# Mutating a minibinder against holo-[acyl-carrier-protein] synthase

The target was holo-[acyl-carrier-protein] synthase from Staphylococcus epidermidis.

Target sequence: MIYGIGIDLIEIERIKNLQNQTKFIERILTIEERDKLNQYTHEQRRLEFLAGRFTVKEAFSKALGTGLGKSVSFQDINCYNDALGKPCIDYPGFYTHVSITHTENYAMSQVILEKNE

Starting binder: SNFTEEEDRAEKLSRVDMYVAQPDILLIFADNMTKKQKKLIFKIYRKRLLELGGTEEQAEEIRRELKGLN

Here is the predicted structure of the unmutated complex.
């Protein structure tokens, strides 16, 4: 049964223009996600990855319906790619479905949370 | 590369629940905002904070933090 649906969209320029992008990265990304970010050398690819991970965690929080901060932090959510390159989030108690897309100027993510029943 | 006022307002409204829950993220984004944009995000933030059971004291703390940014 679908528990919740969340969607988020961001202009990549809003992340590109941050005065302290390092502080943003450390606040939003898990250690595993930072390791993946550091494998990219091209600035646009790094921004797309960073924006994708930001939007997917926002979308996840909206799907939960509890908001981030008090019950779930950005650091509590790890998004990884499976062997086929599909983005995944493992979160206890849910089957989590994730889609991430971007253009040159936008990143967008959708999350669907399902519970057993 | 610049956003219209309408686009900027819509983005701020779409994100306000995150900012209320995690105001340090608001401050990270606000460091690049103009004075006019900071006034707008504060009005949006305060309204939503109070709707969610926050206090005027909590809103005032964020107003001071926003005023201290460039």
């Amino acid at each position: 049964m679908i528990y919740g649906i969340g969607i988020d969209l961001i202009e990549i320029e809003r992340i590109k223009n941050l005065q302290n992008q390092t502080k943003f990265i450390e606040r939003i990304l898990t250690i595993e996600e930072r390791d993946k970010l550091n494998q990219y050398t091209h600035e646009q690819r790094r921004l797309e990855f960073l924006a994708g991970r930001f939007t997917v965690k926002e979308a996840f929080s909206k799907a939960l319906g509890t908001g981030l901060g008090k019950s779930v932090s950005f650091q509590d959510i790890n998004c990884y790619n499976d062997a086929l390159g599909k983005p995944c989030i493992d979160y206890p108690g849910f089957y989590t479905h994730v889609s991430i897309t971007h253009t040159e100027n936008y990143a967008m993510s959708q999350v669907i949370l399902e519970k057993n029943e | 590369s610049n956003f219209t006022e309408e686009e900027d307002r819509a983005e701020k409204l779409s994100r306000v629940d995150m900012y209320v829950a995690q105001p340090d993220i608001l401050l990270i984004f606000a460091d690049n905002m103009t004075k006019k944009q900071k006034k707008l995000i504060f009005k949006i933030y305060r309204k939503r904070l109070l709707e969610l059971g926050g206090t005027e004291e909590q809103a005032e703390e964020i107003r001071r933090e926003l005023k201290g940014l460039n």

All structures and mutation effects came from computation, and none was measured experimentally.

## Step 1: serine 1 to glycine, asparagine 32 to aspartate

The binder's Ser1 grazed target Glu13, while Asn32, in helix 2, hydrogen-bonded to the target's Gln19 and Asn17 backbone. The mutant was expected to be a much weaker binder than the start. Asp32 made neither bond, perhaps because aspartate lacks the amide's donor, and a salt bridge from binder Asp8 to target Arg14 also vanished.

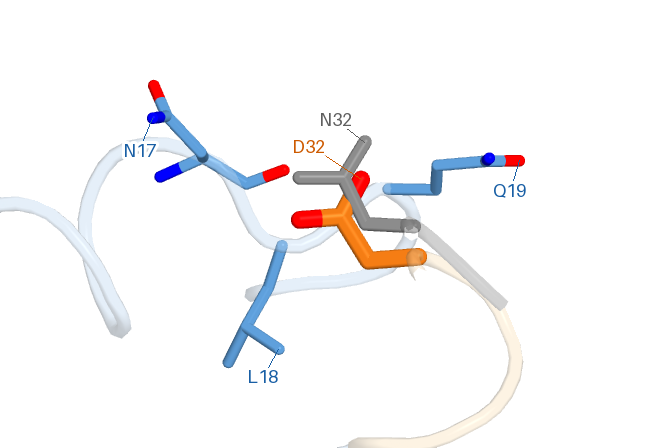
Asparagine 32 to aspartate, with the old side chain gray, the new one orange and target Asn17, Leu18 and Gln19 blue. Dashes in these pictures mark polar contacts in a single prediction; the discussion ignores those that don't recur across predictions.

## Step 2: serine 14 to tryptophan, isoleucine 28 to tryptophan

In the starting binder, Ser14 of helix 1 brushed target Lys62, and Ile28 of helix 2 lay against target Lys23, Phe24 and Arg27. A much weaker binder was expected from these mutations. The complex could not be modelled reliably, suggesting that at least one tryptophan was too bulky.

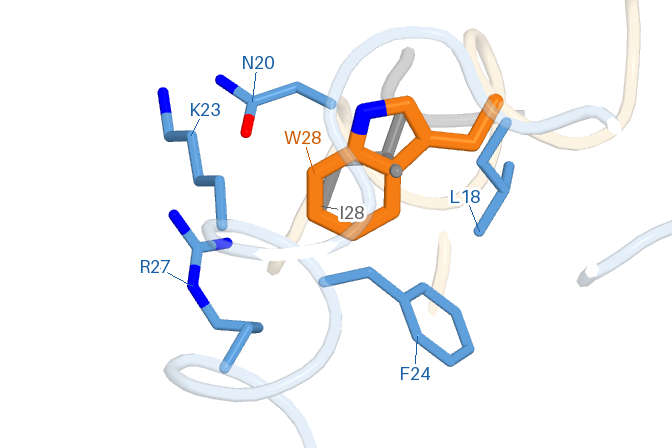
Isoleucine 28 to tryptophan, near target Lys23, Phe24 and Arg27.

## Step 3: glutamine 22 to asparagine

Gln22, in the loop between those helices, hydrogen-bonded to target Arg27 and rested on target Phe74. The variant was expected to be a stronger binder and became the best design so far. Asn22 kept the hydrogen bond and added one to the target's Leu68 backbone, which the shorter amide may have been better placed to meet.

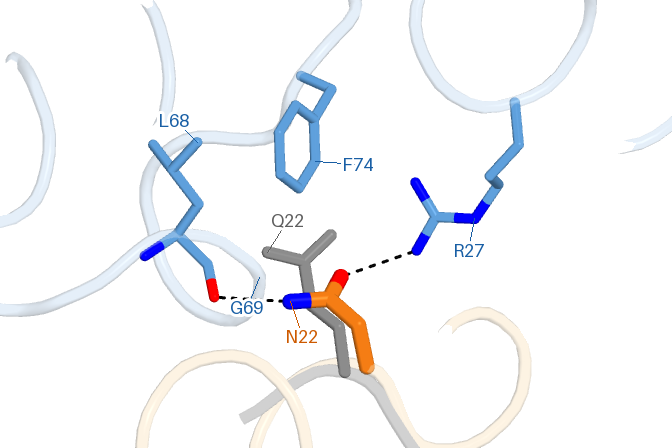
Glutamine 22 to asparagine, among target Arg27, Leu68 and Phe74.

## Step 4: glutamate 11 to leucine, isoleucine 25 to valine

Binder Glu11, in helix 1, formed a salt bridge with target Arg14, and Ile25, in helix 2, contacted target Arg27 and Phe74. This pair was expected to make a much weaker binder. Val25 kept those contacts, but Leu11 only skimmed target Leu9, and binder Arg15 lost its salt bridge to target Glu58. The missing charge pairs may have been responsible.

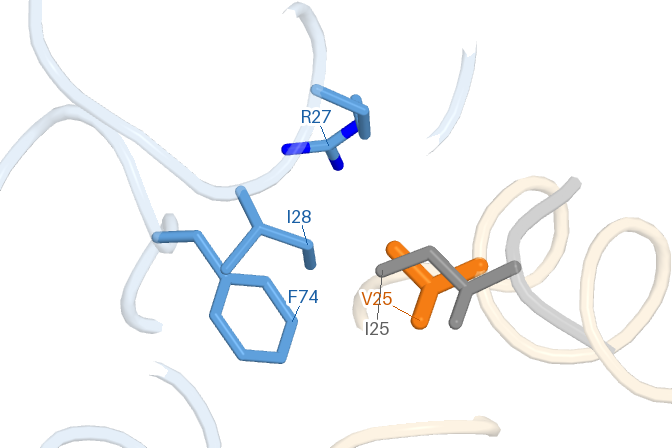
Isoleucine 25 to valine, beside target Arg27, Ile28 and Phe74.

## Step 5: arginine 15 to phenylalanine, isoleucine 28 to serine

From helix 1, binder Arg15 paired with the target's Asp8 and Glu58, bonded to its Leu9 backbone and touched its Ile10 and Phe54. Binder Ile28 met target Leu18, Lys23 and Phe24. The expectation was a much weaker binder. No dependable pose emerged, plausibly because both polar anchoring and hydrophobic packing had been removed.

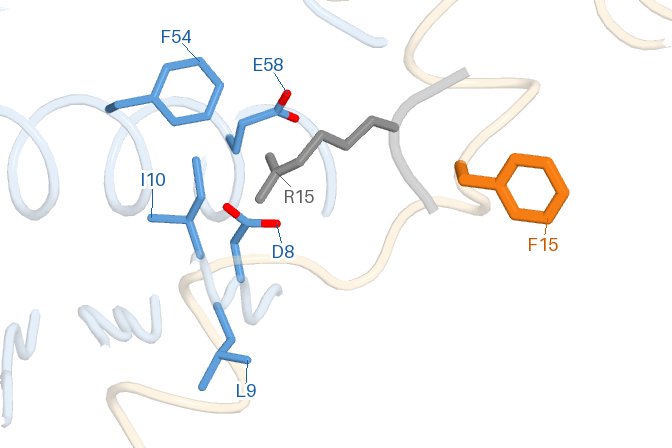
Arginine 15 to phenylalanine, laid onto the earlier pose near target Asp8, Phe54 and Glu58.

## Step 6: lysine 12 to phenylalanine, glutamate 65 to lysine

Neither Lys12 in the binder's helix 1 nor Glu65 in helix 4 touched the target consistently. The mutant was expected to be a stronger binder, and both mutations were carried forward. The new residues made no steady contact either, leaving the gain without a direct explanation, although binder Phe3 and Glu11 now packed against target Arg14.

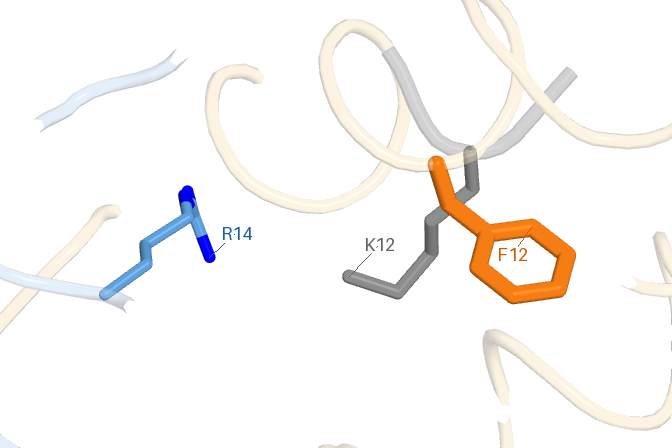
Lysine 12 to phenylalanine, with target Arg14.

## Step 7: aspartate 31 to alanine

Binder Asp31, in helix 2, leaned on target Gln19. Predicted binding was about the same as for the best design so far, so Asp31 stayed. Alanine preserved the contact, suggesting that the carboxylate contributed little.

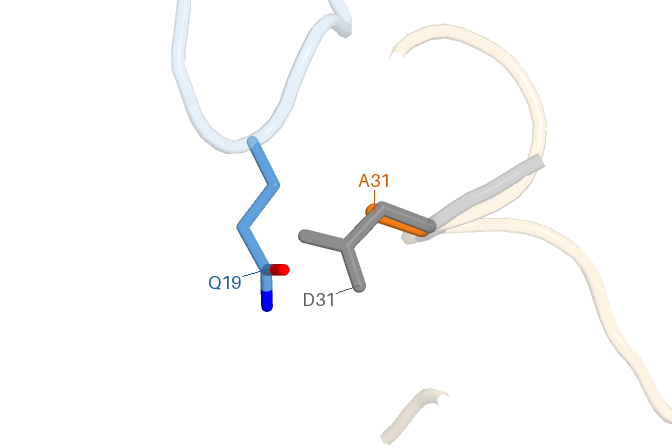
Aspartate 31 to alanine, beside target Gln19.

## Step 8: isoleucine 25 to tryptophan

The binder's Ile25 sat against target Arg27, Ile28 and Phe74. With tryptophan there, the design was expected to be a much weaker binder. Trp25 reached target Ser61, Val72, Ser73 and Phe74, but binder Met18 lost its packing on target Phe54 and Phe74, and binder Asn22 its bond to target Arg27. The large ring probably crowded its neighbours.

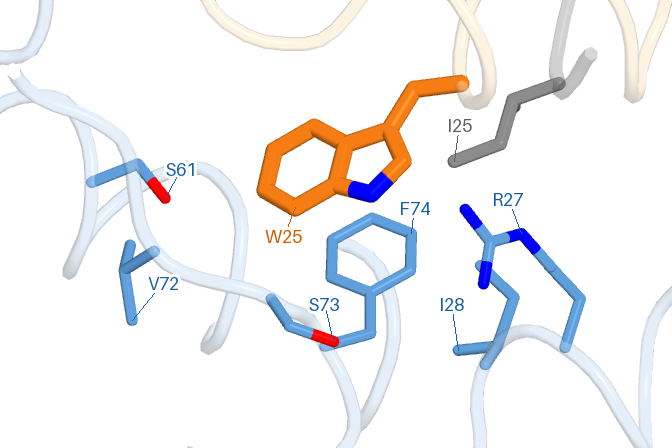
Isoleucine 25 to tryptophan, among target Arg27, Ser61, Val72 and Phe74.

## Step 9: arginine 15 to methionine, alanine 21 to tyrosine

Binder Arg15 still held target Asp8 and the Leu9 backbone, while Ala21, at the end of helix 1, grazed target Leu68 and Gly69. The result was expected to be a much weaker binder. It could not be placed with confidence. Methionine's inability to replace those polar bonds was one possible cause, and tyrosine's bulk another.

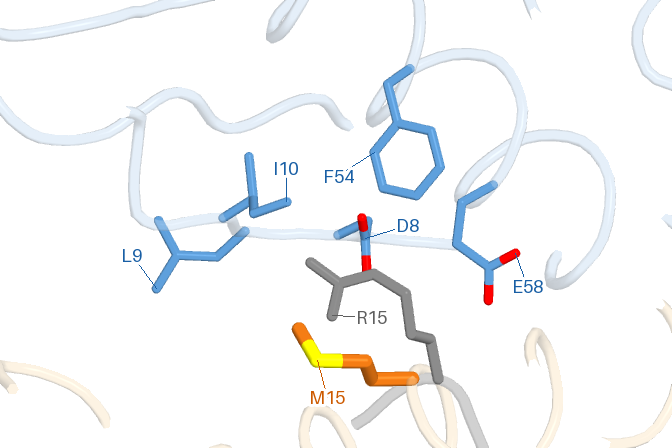
Arginine 15 to methionine, laid onto the earlier pose near target Asp8, Leu9 and Glu58.

## Step 10: aspartate 8 to histidine, glutamate 11 to phenylalanine

The binder's Asp8 and Glu11, both in helix 1, formed salt bridges with target Arg14. Replacing them was expected to give a weaker binder. His8 hydrogen-bonded to that arginine and Phe11 packed against it and target Ile10, apparently too little to offset losing both charges.

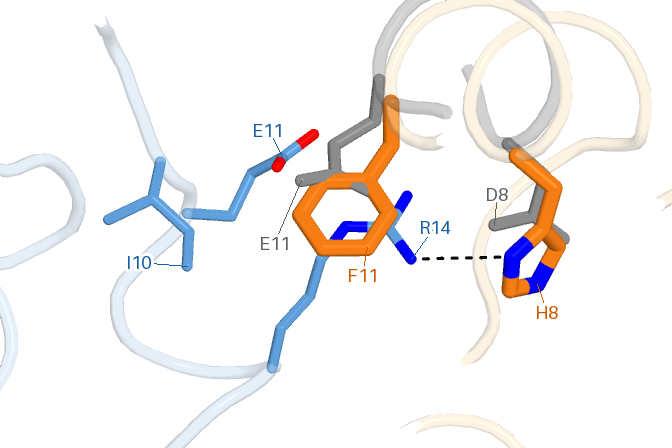
Aspartate 8 to histidine and glutamate 11 to phenylalanine, near target Ile10 and Arg14.

## Step 11: serine 14 to alanine, phenylalanine 29 to leucine

Binder Ser14 bonded to target Lys62 through its backbone, and Phe29, in helix 2, nestled among target Ile10, Arg14, Leu18, Phe24 and Phe54. A much weaker binder was expected here. Ala14 lost the bond, and Leu29 reached only target Leu18 and Phe24, probably underfilling this largely hydrophobic pocket.

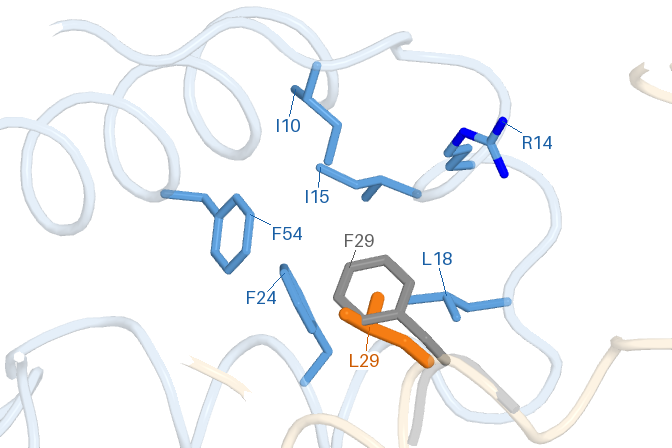
Phenylalanine 29 to leucine, among target Ile10, Leu18, Phe24 and Phe54.

## Step 12: glutamate 11 to tyrosine, arginine 15 to histidine

Binder Glu11 paired with target Arg14, and binder Arg15 engaged target Asp8, Leu9, Ile10, Phe54 and Glu58. Expected to be a stronger binder, this variant became the best design so far. Tyr11 covered target Ile10 and Arg14, while His15 hydrogen-bonded to target Asp8 and packed against target Phe54 and Glu58. The rings seemed to combine packing with a polar anchor, though neither could be credited alone.

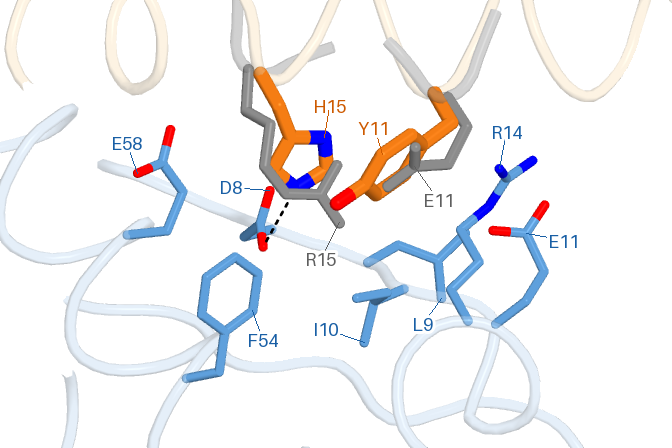
Glutamate 11 to tyrosine and arginine 15 to histidine, with target Asp8, Ile10, Arg14 and Phe54.

## Step 13: histidine 15 to methionine

The binder's new His15 contacted target Asp8, Phe54 and Glu58. This single mutation was expected to produce a much weaker binder. Met15 retained only target Phe54, and the pose shifted. Together with steps 5 and 9, this suggested that position 15 needed a polar group able to engage target Asp8.

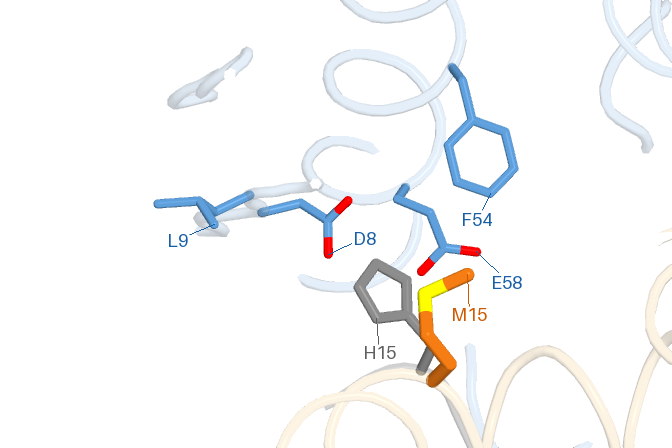
Histidine 15 to methionine, near target Asp8, Phe54 and Glu58.

## Step 14: aspartate 8 to serine, aspartate 31 to leucine

Binder Asp8 supplied the remaining salt bridge to target Arg14, and binder Asp31 touched target Gln19. The double mutant was expected to be a much weaker binder. Leu31 kept its contacts, whereas Ser8 hardly reached the arginine, making the lost bridge the likelier cause. Binder Phe29 also lost touch with target Ile10 and Phe54.

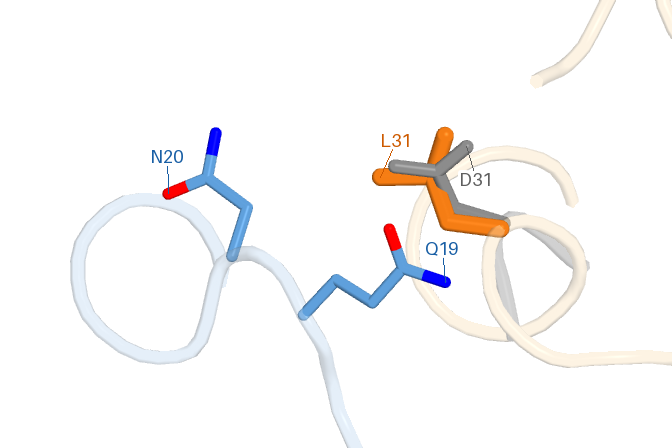
Aspartate 31 to leucine, beside target Gln19 and Asn20.

## Step 15: serine 14 to tyrosine, aspartate 31 to serine

The backbones of binder Ser14 and Asp31 bonded to target Lys62 and Gln19, respectively. Mutating both was expected to leave a much weaker binder. Yet Ser31 kept its contacts, and Tyr14 bonded to the target's Lys62 and Ile7 backbone while touching its Asp8. The contacts did not explain the decline.

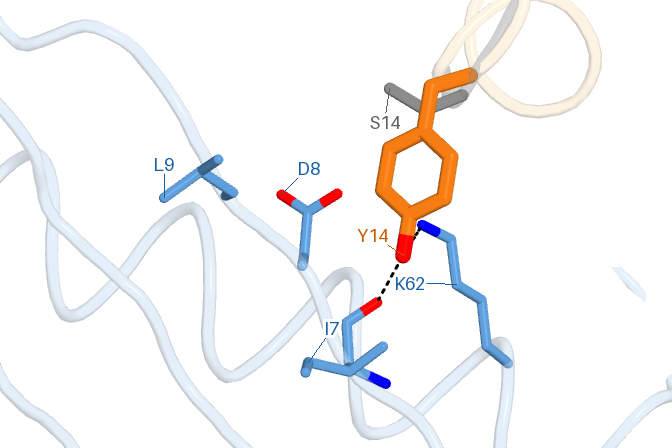
Serine 14 to tyrosine, near target Ile7, Asp8 and Lys62.

## Step 16: methionine 18 to valine, asparagine 32 to tryptophan

Binder Met18, in helix 1, lay across target Phe54, Glu58 and Phe74, and binder Asn32 bonded to the target's Asn17 backbone. This design was expected to be a weaker binder. Val18 fell short of target Phe54, and Trp32 traded the hydrogen bond for packing on target Arg14, Asn17 and Leu18. Either loss could have mattered.

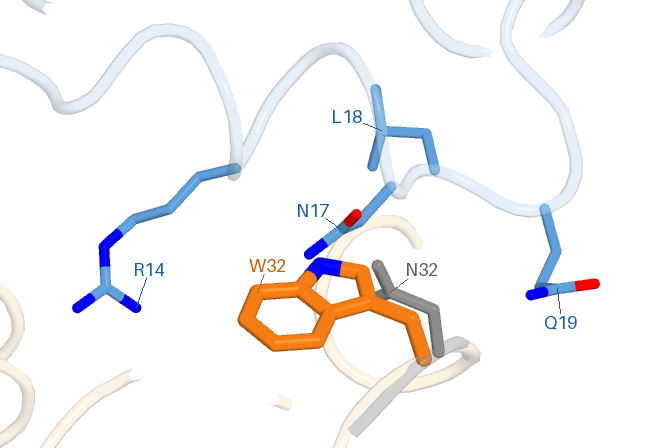
Asparagine 32 to tryptophan, with target Arg14, Asn17 and Leu18.

## Step 17: phenylalanine 12 to tyrosine, isoleucine 28 to leucine

Binder Phe12 brushed target Arg14, while binder Ile28 rested on target Lys23, Phe24 and Arg27. Expected binding hardly changed, and neither mutation was kept. Tyr12 remained peripheral and Leu28 lost only target Arg27, so both sites seemed to tolerate similar side chains.

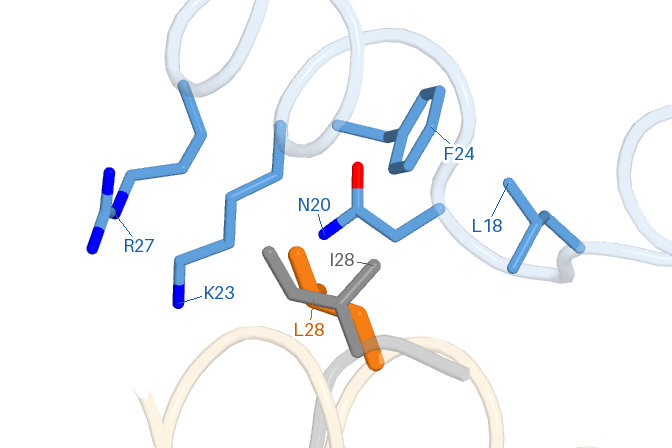
Isoleucine 28 to leucine, beside target Lys23, Phe24 and Arg27.

## Step 18: alanine 21 to arginine

Binder Ala21 made glancing contact with target Leu68 and Gly69. The mutant was expected to be about as strong a binder as the best design so far, which was retained. Arg21 lay along target Gly67 and Leu68, perhaps gaining too little to repay ordering a flexible side chain.

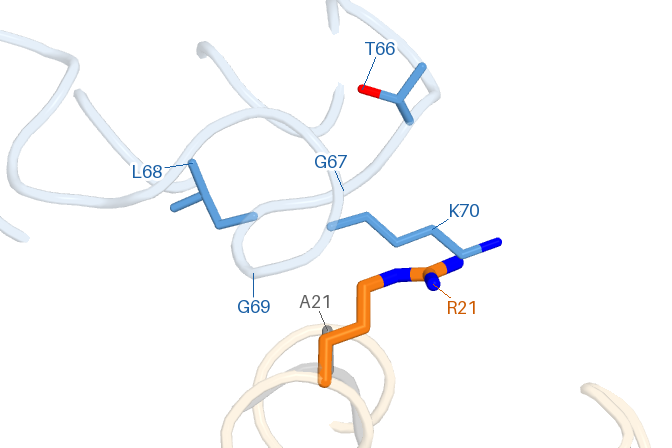
Alanine 21 to arginine, near target Gly67, Leu68 and Gly69.

## The final design

The best design overall came from step 12 and was expected to be a much stronger binder than the start. It carried glutamate 11 to tyrosine, lysine 12 to phenylalanine, arginine 15 to histidine, glutamine 22 to asparagine and glutamate 65 to lysine.

Final binder: SNFTEEEDRAYFLSHVDMYVANPDILLIFADNMTKKQKKLIFKIYRKRLLELGGTEEQAEEIRRKLKGLN

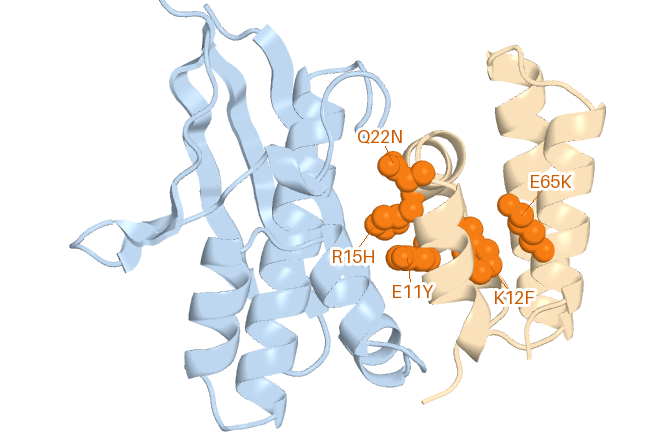
The final complex, with the target pale blue, the binder pale orange and the mutated side chains as orange spheres.

## What this target wanted from a binder

On the binder's helix 1, the predictions favored a hydrogen-bonding residue at 15 facing target Asp8, best as histidine alongside Tyr11 over target Ile10 and Arg14. Paired mutations also pointed to an acid at 8 for target Arg14, serine at 14, and a long hydrophobic side chain at 18 spanning target Phe54 and Phe74. In the binder's loop, Asn22 was preferred, linking target Arg27 and the Leu68 backbone.

On helix 2, the favored pattern was medium-sized aliphatic residues at 25 and 28, phenylalanine at 29 in the hydrophobic pocket, and an amide at 32 for the target's Asn17 backbone. Binder Asp24 paired with target Arg27 but was never varied, while position 21 tolerated arginine and 31 tolerated alanine.

The clearest choices to avoid were methionine at 15 and tryptophan at 25. With less certainty, the predictions also disfavored large rings at 14 and leaving target Arg14 without an acidic partner.